Researcher: The target is an SRPBCC family protein from an unclassified Pedobacter.

Target sequence: MGTNNNMSLEVTREFQVPAEQVYNAWTEFEALKQWWKPLNSELTDLQNELKPQGIVKYTFTRSDNSETYTVGGEYSEVVPGKKLVYSWKWELPEETTTENDYKLDIEFNDQGSGSVLKVKQEGFESEEASKPHYEGWESALDALGSYLGGGNSESGSNAGSQDAEVAGWNEAPEQQKVAE

Starting minibinder: SDAVRARIRELVDRIERTRAEIKAGSSDVNRLVSELISLARELYRFLRDNGVEGRSQYISFIIFVFDLNVPRRPSQ

Folding the sequences together gives this model.
Amino acid sequence: MGTNNNMSLEVTREFQVPAEQVYNAWTEFEALKQWWKPLNSELTDLQNELKPQGIVKYTFTRSDNSETYTVGGEYSEVVPGKKLVYSWKWELPEETTTENDYKLDIEFNDQGSGSVLKVKQEGFESEEASKPHYEGWESALDALGSYLGGGNSESGSNAGSQDAEVAGWNEAPEQQKVAE
Amino acid sequence: SDAVRARIRELVDRIERTRAEIKAGSSDVNRLVSELISLARELYRFLRDNGVEGRSQYISFIIFVFDLNVPRRPSQ
């Protein structure tokens, strides 16, 4: 196997909300619970110590059999609202993956009235090994975009109802005004 | 070793087909997810039991199973 473990992937996504709002959706339990549902599971616990050497650990639980899956690691860099760098390792219920020492580098940058999110993951043996992860991130970021753009038009139209049902569930107007 | 490679290929192919069905929006996502996890565990055990080098590449198949988001309502 003549592969190089320095291969990385990078996914970039634009959003119509400020970068700080994307950062908050990335780091807060209640937001993550709404948008990040791998394997049709529910986020049931989050340990998120936003500081260098702090622990980050997501626990997902399948409702049909109560199995849990964890992913996470340890932060090496935290720049509030702007950048997160941390190790990224999945743990299966019966086994711990022993060789997936991935590193995530997440950047949140303002761009006009919106933002650009960049997800970089390092540690792949080959480009082929990275492709399923790239597809996974694209799927996750689609869900994040729907959450940020379809979850609510909080610019004053939030008058009265938190049960926005699927109001704007896939057709929320451009979320261009965090500031109202 | 030929038998080992053939079994790995078989399990990987089944994993990919199951994953593709989930991504296509199948009506029975919970069953397909359970099948995918079972296949991934079987592949992991087979690799371990046969001392296969480079298990991290195959473990990536297991990991991306956990990255398959199924978008639903964003509220709650």
């Amino acid at each position: 196997m003549g592969t190089n473990n320095n291969m990385s992937l990078e996914v970039t996504r634009e959003f119509q909300v400020p970068a700080e709002q994307v950062y908050n959706a990335w780091t807060e339990f209640e937001a993550l619970k709404q948008w990040w549902k791998p394997l049709n599971s529910e986020l049931t616990d989050l340990q998120n110590e936003l500081k260098p050497q702090g622990i980050v650990k997501y626990t997902f639980t399948r409702s049909d059999n109560s199995e849990t899956y964890t992913v996470g690691g340890e932060y090496s860099e935290v720049v509030p609202g702007k950048k997160l760098v941390y190790s990224w390792k999945w743990e299966l219920p019966e086994e711990t993956t022993t060789e997936n020492d991935y590193k995530l580098d997440i950047e949140f940058n303002d761009q006009g009235s919106g933002s650009v999110l960049k997800v970089k993951q390092e540690g792949f043996e080959s480009e082929e090994a990275s492709k399923p992860h790239y597809e996974g991130w694209e799927s996750a970021l689609d869900a994040l975009g729907s959450y940020l753009g379809g979850g609510n038009s909080e610019s004053g139209s939030n008058a009265g109802s938190q049960d926005a049902e699927v109001a704007g569930w896939n057709e929320a107007p451009e979320q261009q005004k965090v500031a109202e | 070793s030929d038998a080992v490679r053939a079994r790995i290929r078989e399990l990987v192919d089944r994993i990919e087909r199951t994953r593709a069905e989930i991504k296509a929006g199948s009506s029975d996502v919970n069953r397909l997810v359970s099948e995918l996890i079972s296949l991934a565990r079987e592949l992991y055990r087979f690799l371990r039991d046969n001392g296969v080098e480079g298990r991290s590449q195959y473990i990536s198949f297991i990991i991306f199973v956990f990255d398959l988001n199924v978008p639903r309502r964003p509220s709650q």

Modeller: All structures and binding changes here are computed by a model that assesses predicted interfaces, and none is measured.

Researcher: The first design combines I37D, Y44F and F66S. In the binder, I37 rests against target L39, R62 and Y69, Y44 hydrogen-bonds to target E95, and F66 lies against target Y69, W90 and L92. What happens?

Modeller: Predicted binding is greatly reduced, and the model cannot place the binder with confidence. Trading two hydrophobic side chains for a charge and a small polar group probably undermines the packing, though the three mutations cannot be judged separately. The starting design remains the current lead.

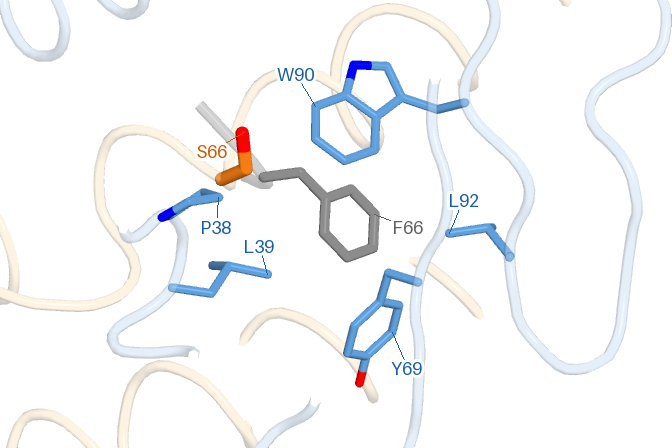
F66S, laid onto the earlier pose near target L39, Y69, W90 and L92, with the old side chain gray, the new one orange and target residues blue. The close-ups each come from a single predicted structure, whose polar contacts are dashed; the discussion ignores those that don't recur across predictions.

Researcher: What about I63Q? The isoleucine, on the binder's third helix, sits against target W90, N100, Y102 and H133.

Modeller: Predicted binding is essentially unchanged, so the mutation is not kept. The pose shifts, and Q63 hydrogen-bonds to target T97 and Y102. This site mixes aromatic surfaces with polar groups, so the new bonds may offset the lost packing.

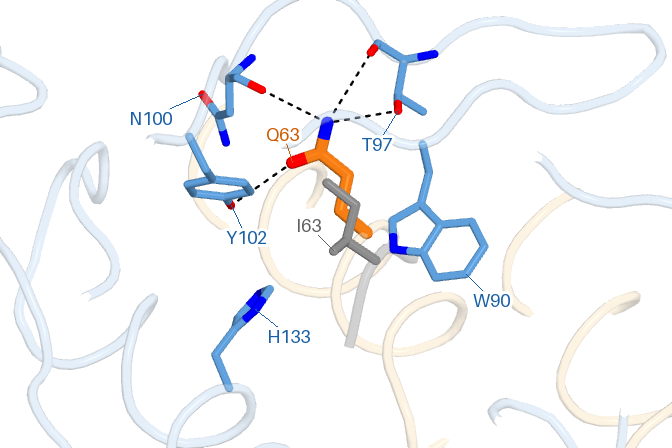
I63Q with target W90, T97, N100, Y102 and H133.

Researcher: Next come R45K and N69S. Binder R45 forms a salt bridge with target E94. N69, in the loop after the third helix, hydrogen-bonds to target W36 and S139 and touches A140.

Modeller: This design ranks about level with the current lead, which stays. Lysine keeps the positive charge and the bridge to E94, while the shorter S69 only grazes the target. The binder also moves, bringing its I59 against target N100, which may help compensate.

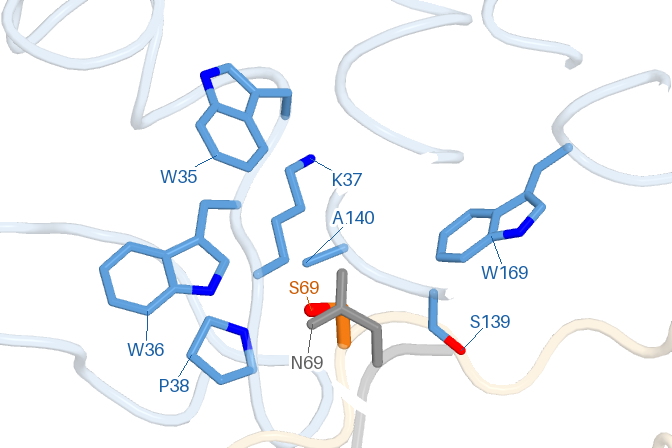
N69S with target W36, K37, P38, S139 and A140.

Researcher: How do V33I and F61L fare? V33, on the second helix, touches target L39 and R62, while binder F61 has no consistent contact.

Modeller: They give a better predicted binder, which becomes the current lead. In a shifted pose, I33 keeps both neighbours and also reaches target N40, while L61 makes no lasting contact. The extra carbon at 33 plausibly fills space beside L39, but an indirect effect from 61 is also possible.

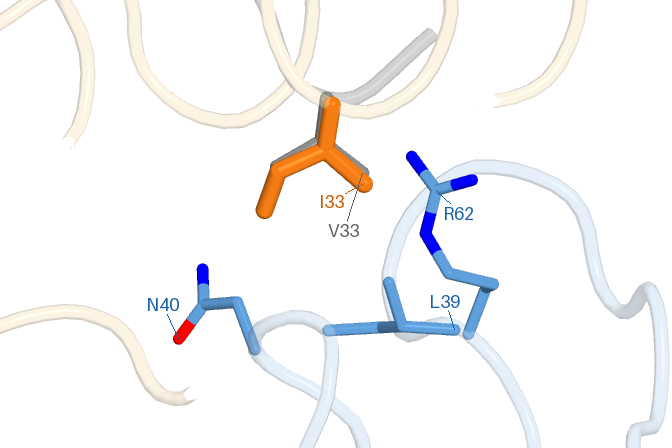
V33I with target L39, N40 and R62.

Researcher: On that background, consider S60E and Q76L. Binder S60 nestles against target A129, hydrogen-bonding to its backbone and to H133. Q76, at the binder's end, has no regular partner.

Modeller: The pair is expected to reduce affinity and is dropped. Neither new residue holds a contact, and the pose changes, separating binder I37 from target L39 and binder F64 from target P132. A long, charged glutamate probably fits poorly where serine sat, although Q76L is not tested alone.

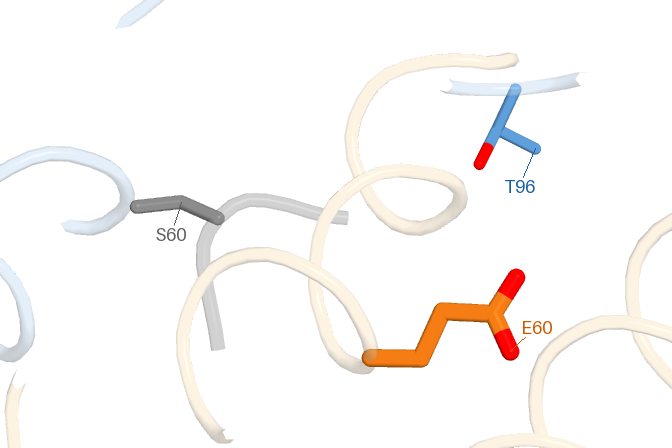
S60E, with the old binder laid onto the new pose, and target T96.

Researcher: Now take L68F, N69Q and R72E, all in the binder's final loop. L68 makes a backbone-to-backbone hydrogen bond with target L39, N69 now rests on A140, and R72 just brushes S146.

Modeller: Predicted binding is improved, and all three are carried forward. F68 retains the backbone bond, which needs no particular side chain. Q69 hydrogen-bonds to the backbone of target W35 and K37 and lies against K37 and S139, while E72 has no stable partner in this design. Glutamine's longer reach is a plausible explanation, but the gain belongs to the set.

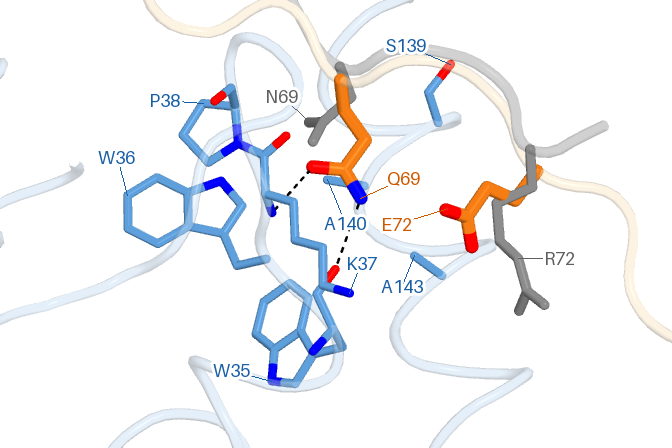
N69Q and R72E with target W35, K37, S139, A140 and A143.

Researcher: Binder S34, on the second helix, hydrogen-bonds to target R62. What does S34D do?

Modeller: It leaves predicted binding about where it was, and serine stays. D34 forms a salt bridge with R62 but also sits near the target's negatively charged D64, and binder N30 and I37 lose their contacts with R62. These costs seem to cancel the new attraction.

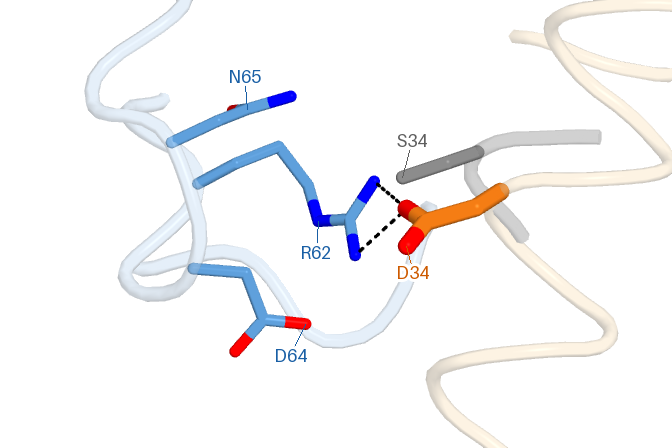
S34D with target R62, D64 and N65.

Researcher: And S34P with Q69R? These replace the serine bonded to target R62 and the glutamine bonded to the backbone of target W35 and K37.

Modeller: That design ranks far lower, with no reliable binding pose, and is discarded. Proline tends to disrupt a helix and lacks serine's hydroxyl, while arginine may be too long, or unwelcome beside the positive K37. Either or both could be responsible.

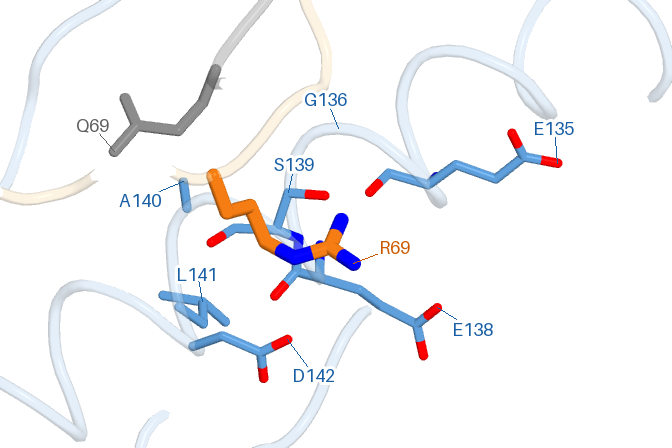
Q69R, laid onto the earlier pose, with target E135, G136, S139, A140 and D142.

Researcher: Then there are S60L and F64Y on the third helix. S60 hydrogen-bonds to target Y102 and H133 and touches A129, and F64 leans on target P132 and H133.

Modeller: The result is a poorer predicted binder, so the current lead stands. L60 touches Y102 but loses serine's hydrogen bonds, and Y64 keeps P132 but not H133. Binder I59 also leaves target N100. As with S60E, a larger residue at 60 accompanies a decline, suggesting limited room, though both designs carry a second mutation.

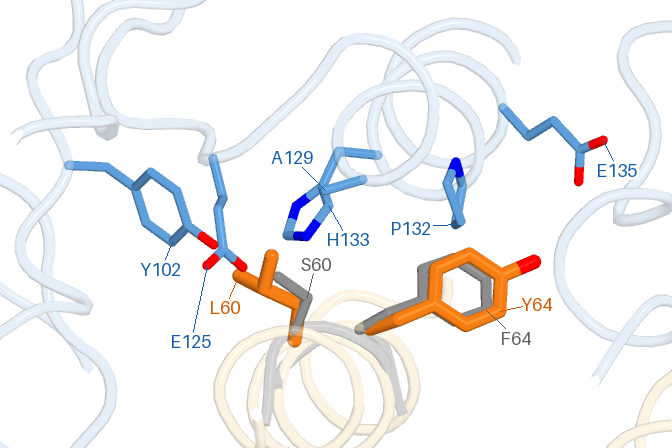
S60L and F64Y, with the old binder laid onto the new pose, near target Y102, A129, P132 and H133.

Researcher: What about D67G? This aspartate ends the third helix, lying against target W90 and hydrogen-bonding to it.

Modeller: It is expected to enhance affinity and joins the current lead. G67 makes only glancing contact with target P38 and W90, so new contacts do not explain the gain. Burying a carboxylate beside tryptophan may cost more in lost water interactions than its hydrogen bond returns. Glycine may also ease the turn out of the helix.

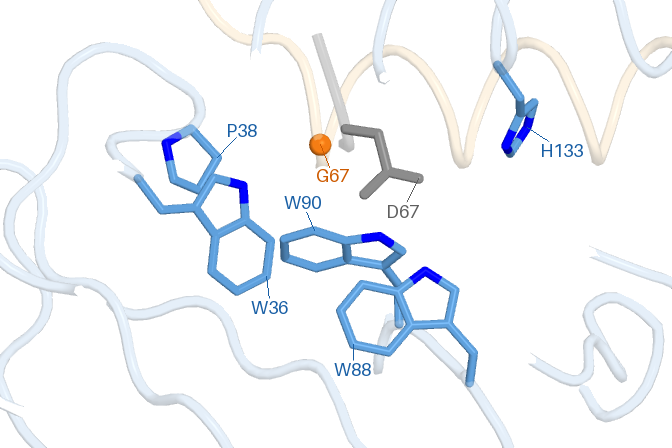
D67G with target W36, P38, W88, W90 and H133.

Researcher: Next is F64A alone, where the binder's ring rests on target P132 and H133.

Modeller: Predicted binding improves, making this the current lead. A64 still touches both residues, while binder R19 gains contact with target P132 and binder R55 with target E99. A methyl group appears sufficient here, and removing the ring may let the surrounding surfaces settle together.

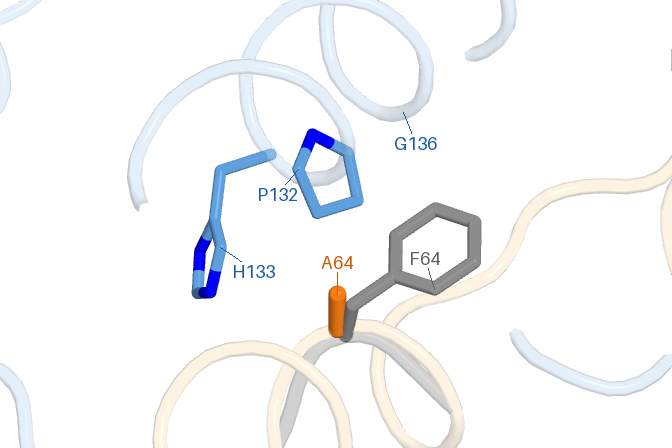
F64A with target P132, H133 and G136.

Researcher: How does Q69Y compare? Binder Q69 hydrogen-bonds to the backbone of target W35 and K37 and touches K37, S139 and A140.

Modeller: It ranks lower, so glutamine stays. The tyrosine spreads over more of the target, including W36, P38 and A143, and keeps the bond to W35, but loses the one to K37. The pose shifts, breaking the contacts of binder R19, R55 and E72 with target P132, E99 and S146, respectively. The ring apparently gains local packing at the expense of the wider fit.

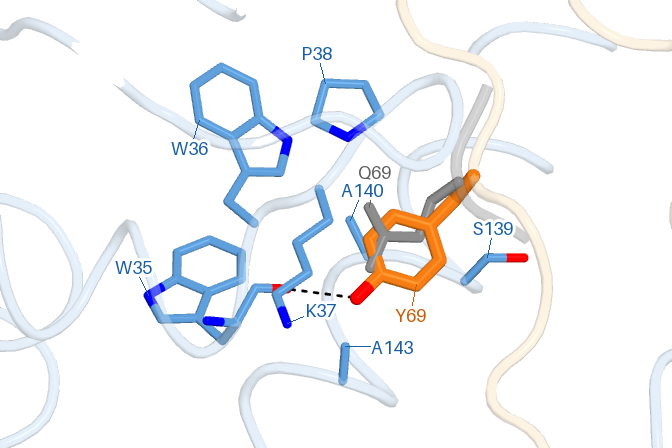
Q69Y with target W35, W36, K37, P38, S139, A140 and A143.

Researcher: Consider R5D, Q57D and F66M. Binder R5 has no persistent contact, Q57 skims target E125 and A129, and F66 sits against target L39, Y69, W90 and L92.

Modeller: Predicted binding shows no real change, and none is kept. D5 still has no partner. D57 hydrogen-bonds to target S126 and touches A129, but approaches the like-charged E125. M66 holds on to Y69 and W90 while losing L39 and L92. Unlike serine in the first design, methionine remains large and hydrophobic, which may explain why it is tolerated in this combination.

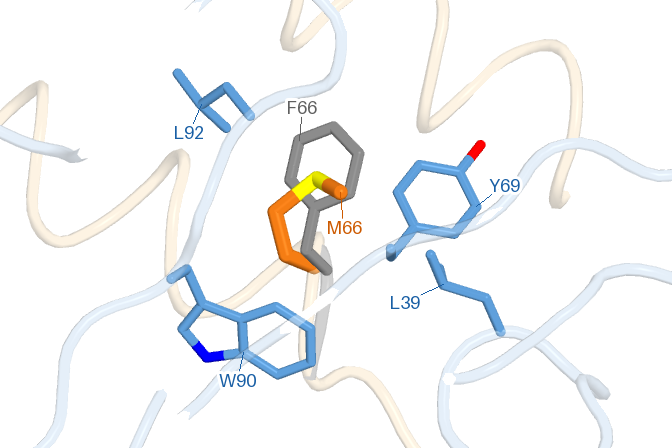
F66M with target L39, Y69, W90 and L92.

Researcher: What of A64M, V65L and E72F? Binder A64 touches target P132 and H133, and V65 grazes L39. In the current lead, E72 rests on target A143 and hydrogen-bonds to S146.

Modeller: Together they reduce predicted binding and are set aside. M64 keeps only P132, L65 still just grazes L39, and F72 has no lasting contact. The binder shifts, losing the salt bridge from its K23 to target E135 and the contact from its R19 to P132. Renewed bulk at 64 would fit the earlier results, but losing the bond at 72 may matter too.

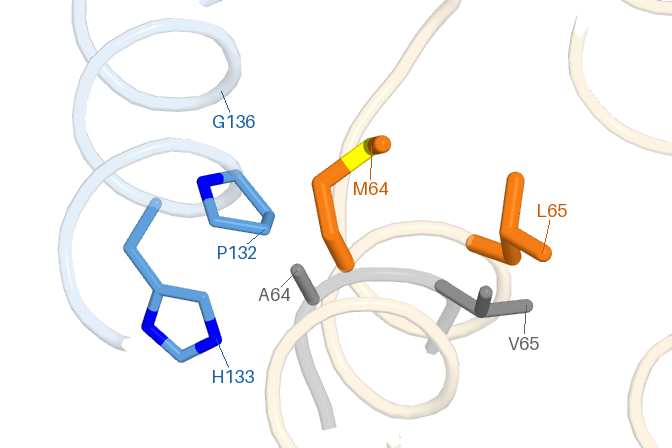
A64M and V65L with target P132, H133 and G136.

Researcher: And R45N, I59H and L61M? Binder R45 pairs with target E94, I59 lies against N100, and L61 now touches P132.

Modeller: The design ranks about the same, leaving the current lead in place. N45 gives up the salt bridge and only brushes target E95, H59 lightly touches T98, and M61 moves to E128. Binder R55 also loses its bridge to target E99. The contacts do not explain why these losses cost so little.

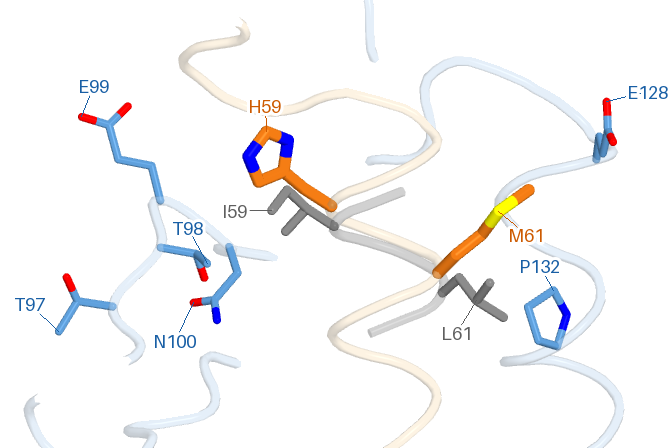
I59H and L61M with target T98, N100, E128 and P132.

Researcher: Which design comes out best overall?

Modeller: The one carrying V33I, F61L, F64A, D67G, L68F, N69Q and R72E. It ranks far above the start, and its interface is predicted with confidence.

Final sequence: SDAVRARIRELVDRIERTRAEIKAGSSDVNRLISELISLARELYRFLRDNGVEGRSQYISLIIAVFGFQVPERPSQ

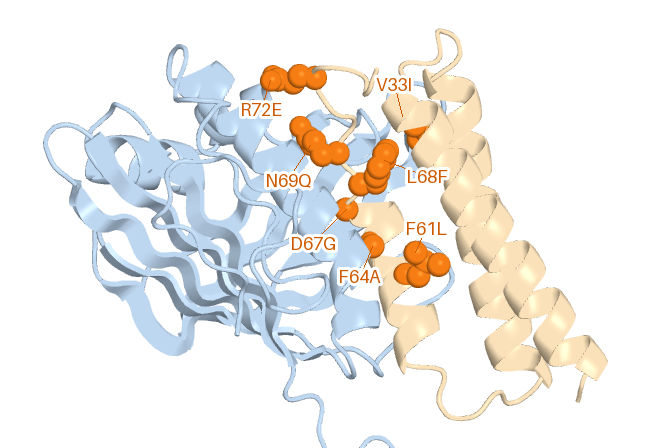
The final complex, with the target pale blue, the binder pale orange and side chains that differ from the start as orange spheres.

Researcher: So what does this target want from a binder?

Modeller: The predictions favor a hydrophobic centre, with binder I33 and I37 against target L39 and a large nonpolar residue at 66 against target Y69 and W90. Binder 63 accepts isoleucine or glutamine. Small residues are favored nearby: serine at 60 for hydrogen bonds to target Y102 and H133, alanine at 64 against P132, and glycine at 67 beside W90.

In the binder's loop, the favored arrangement has the backbone of 68 bonded to target L39 and glutamine at 69 reaching the backbone of W35 and K37. Positive binder residues meet the acidic rim, with R19 and K23 at target E135, R41 at E67 and R55 at E99, though the bridge from R45 to E94 appears dispensable.

The predictions argue against aspartate at binder 67 and tyrosine at 69. With less certainty, since these mutations come in combinations, they also disfavor bulk at 60 or 64, proline at 34, arginine at 69, and charged or small polar replacements at 37 and 66.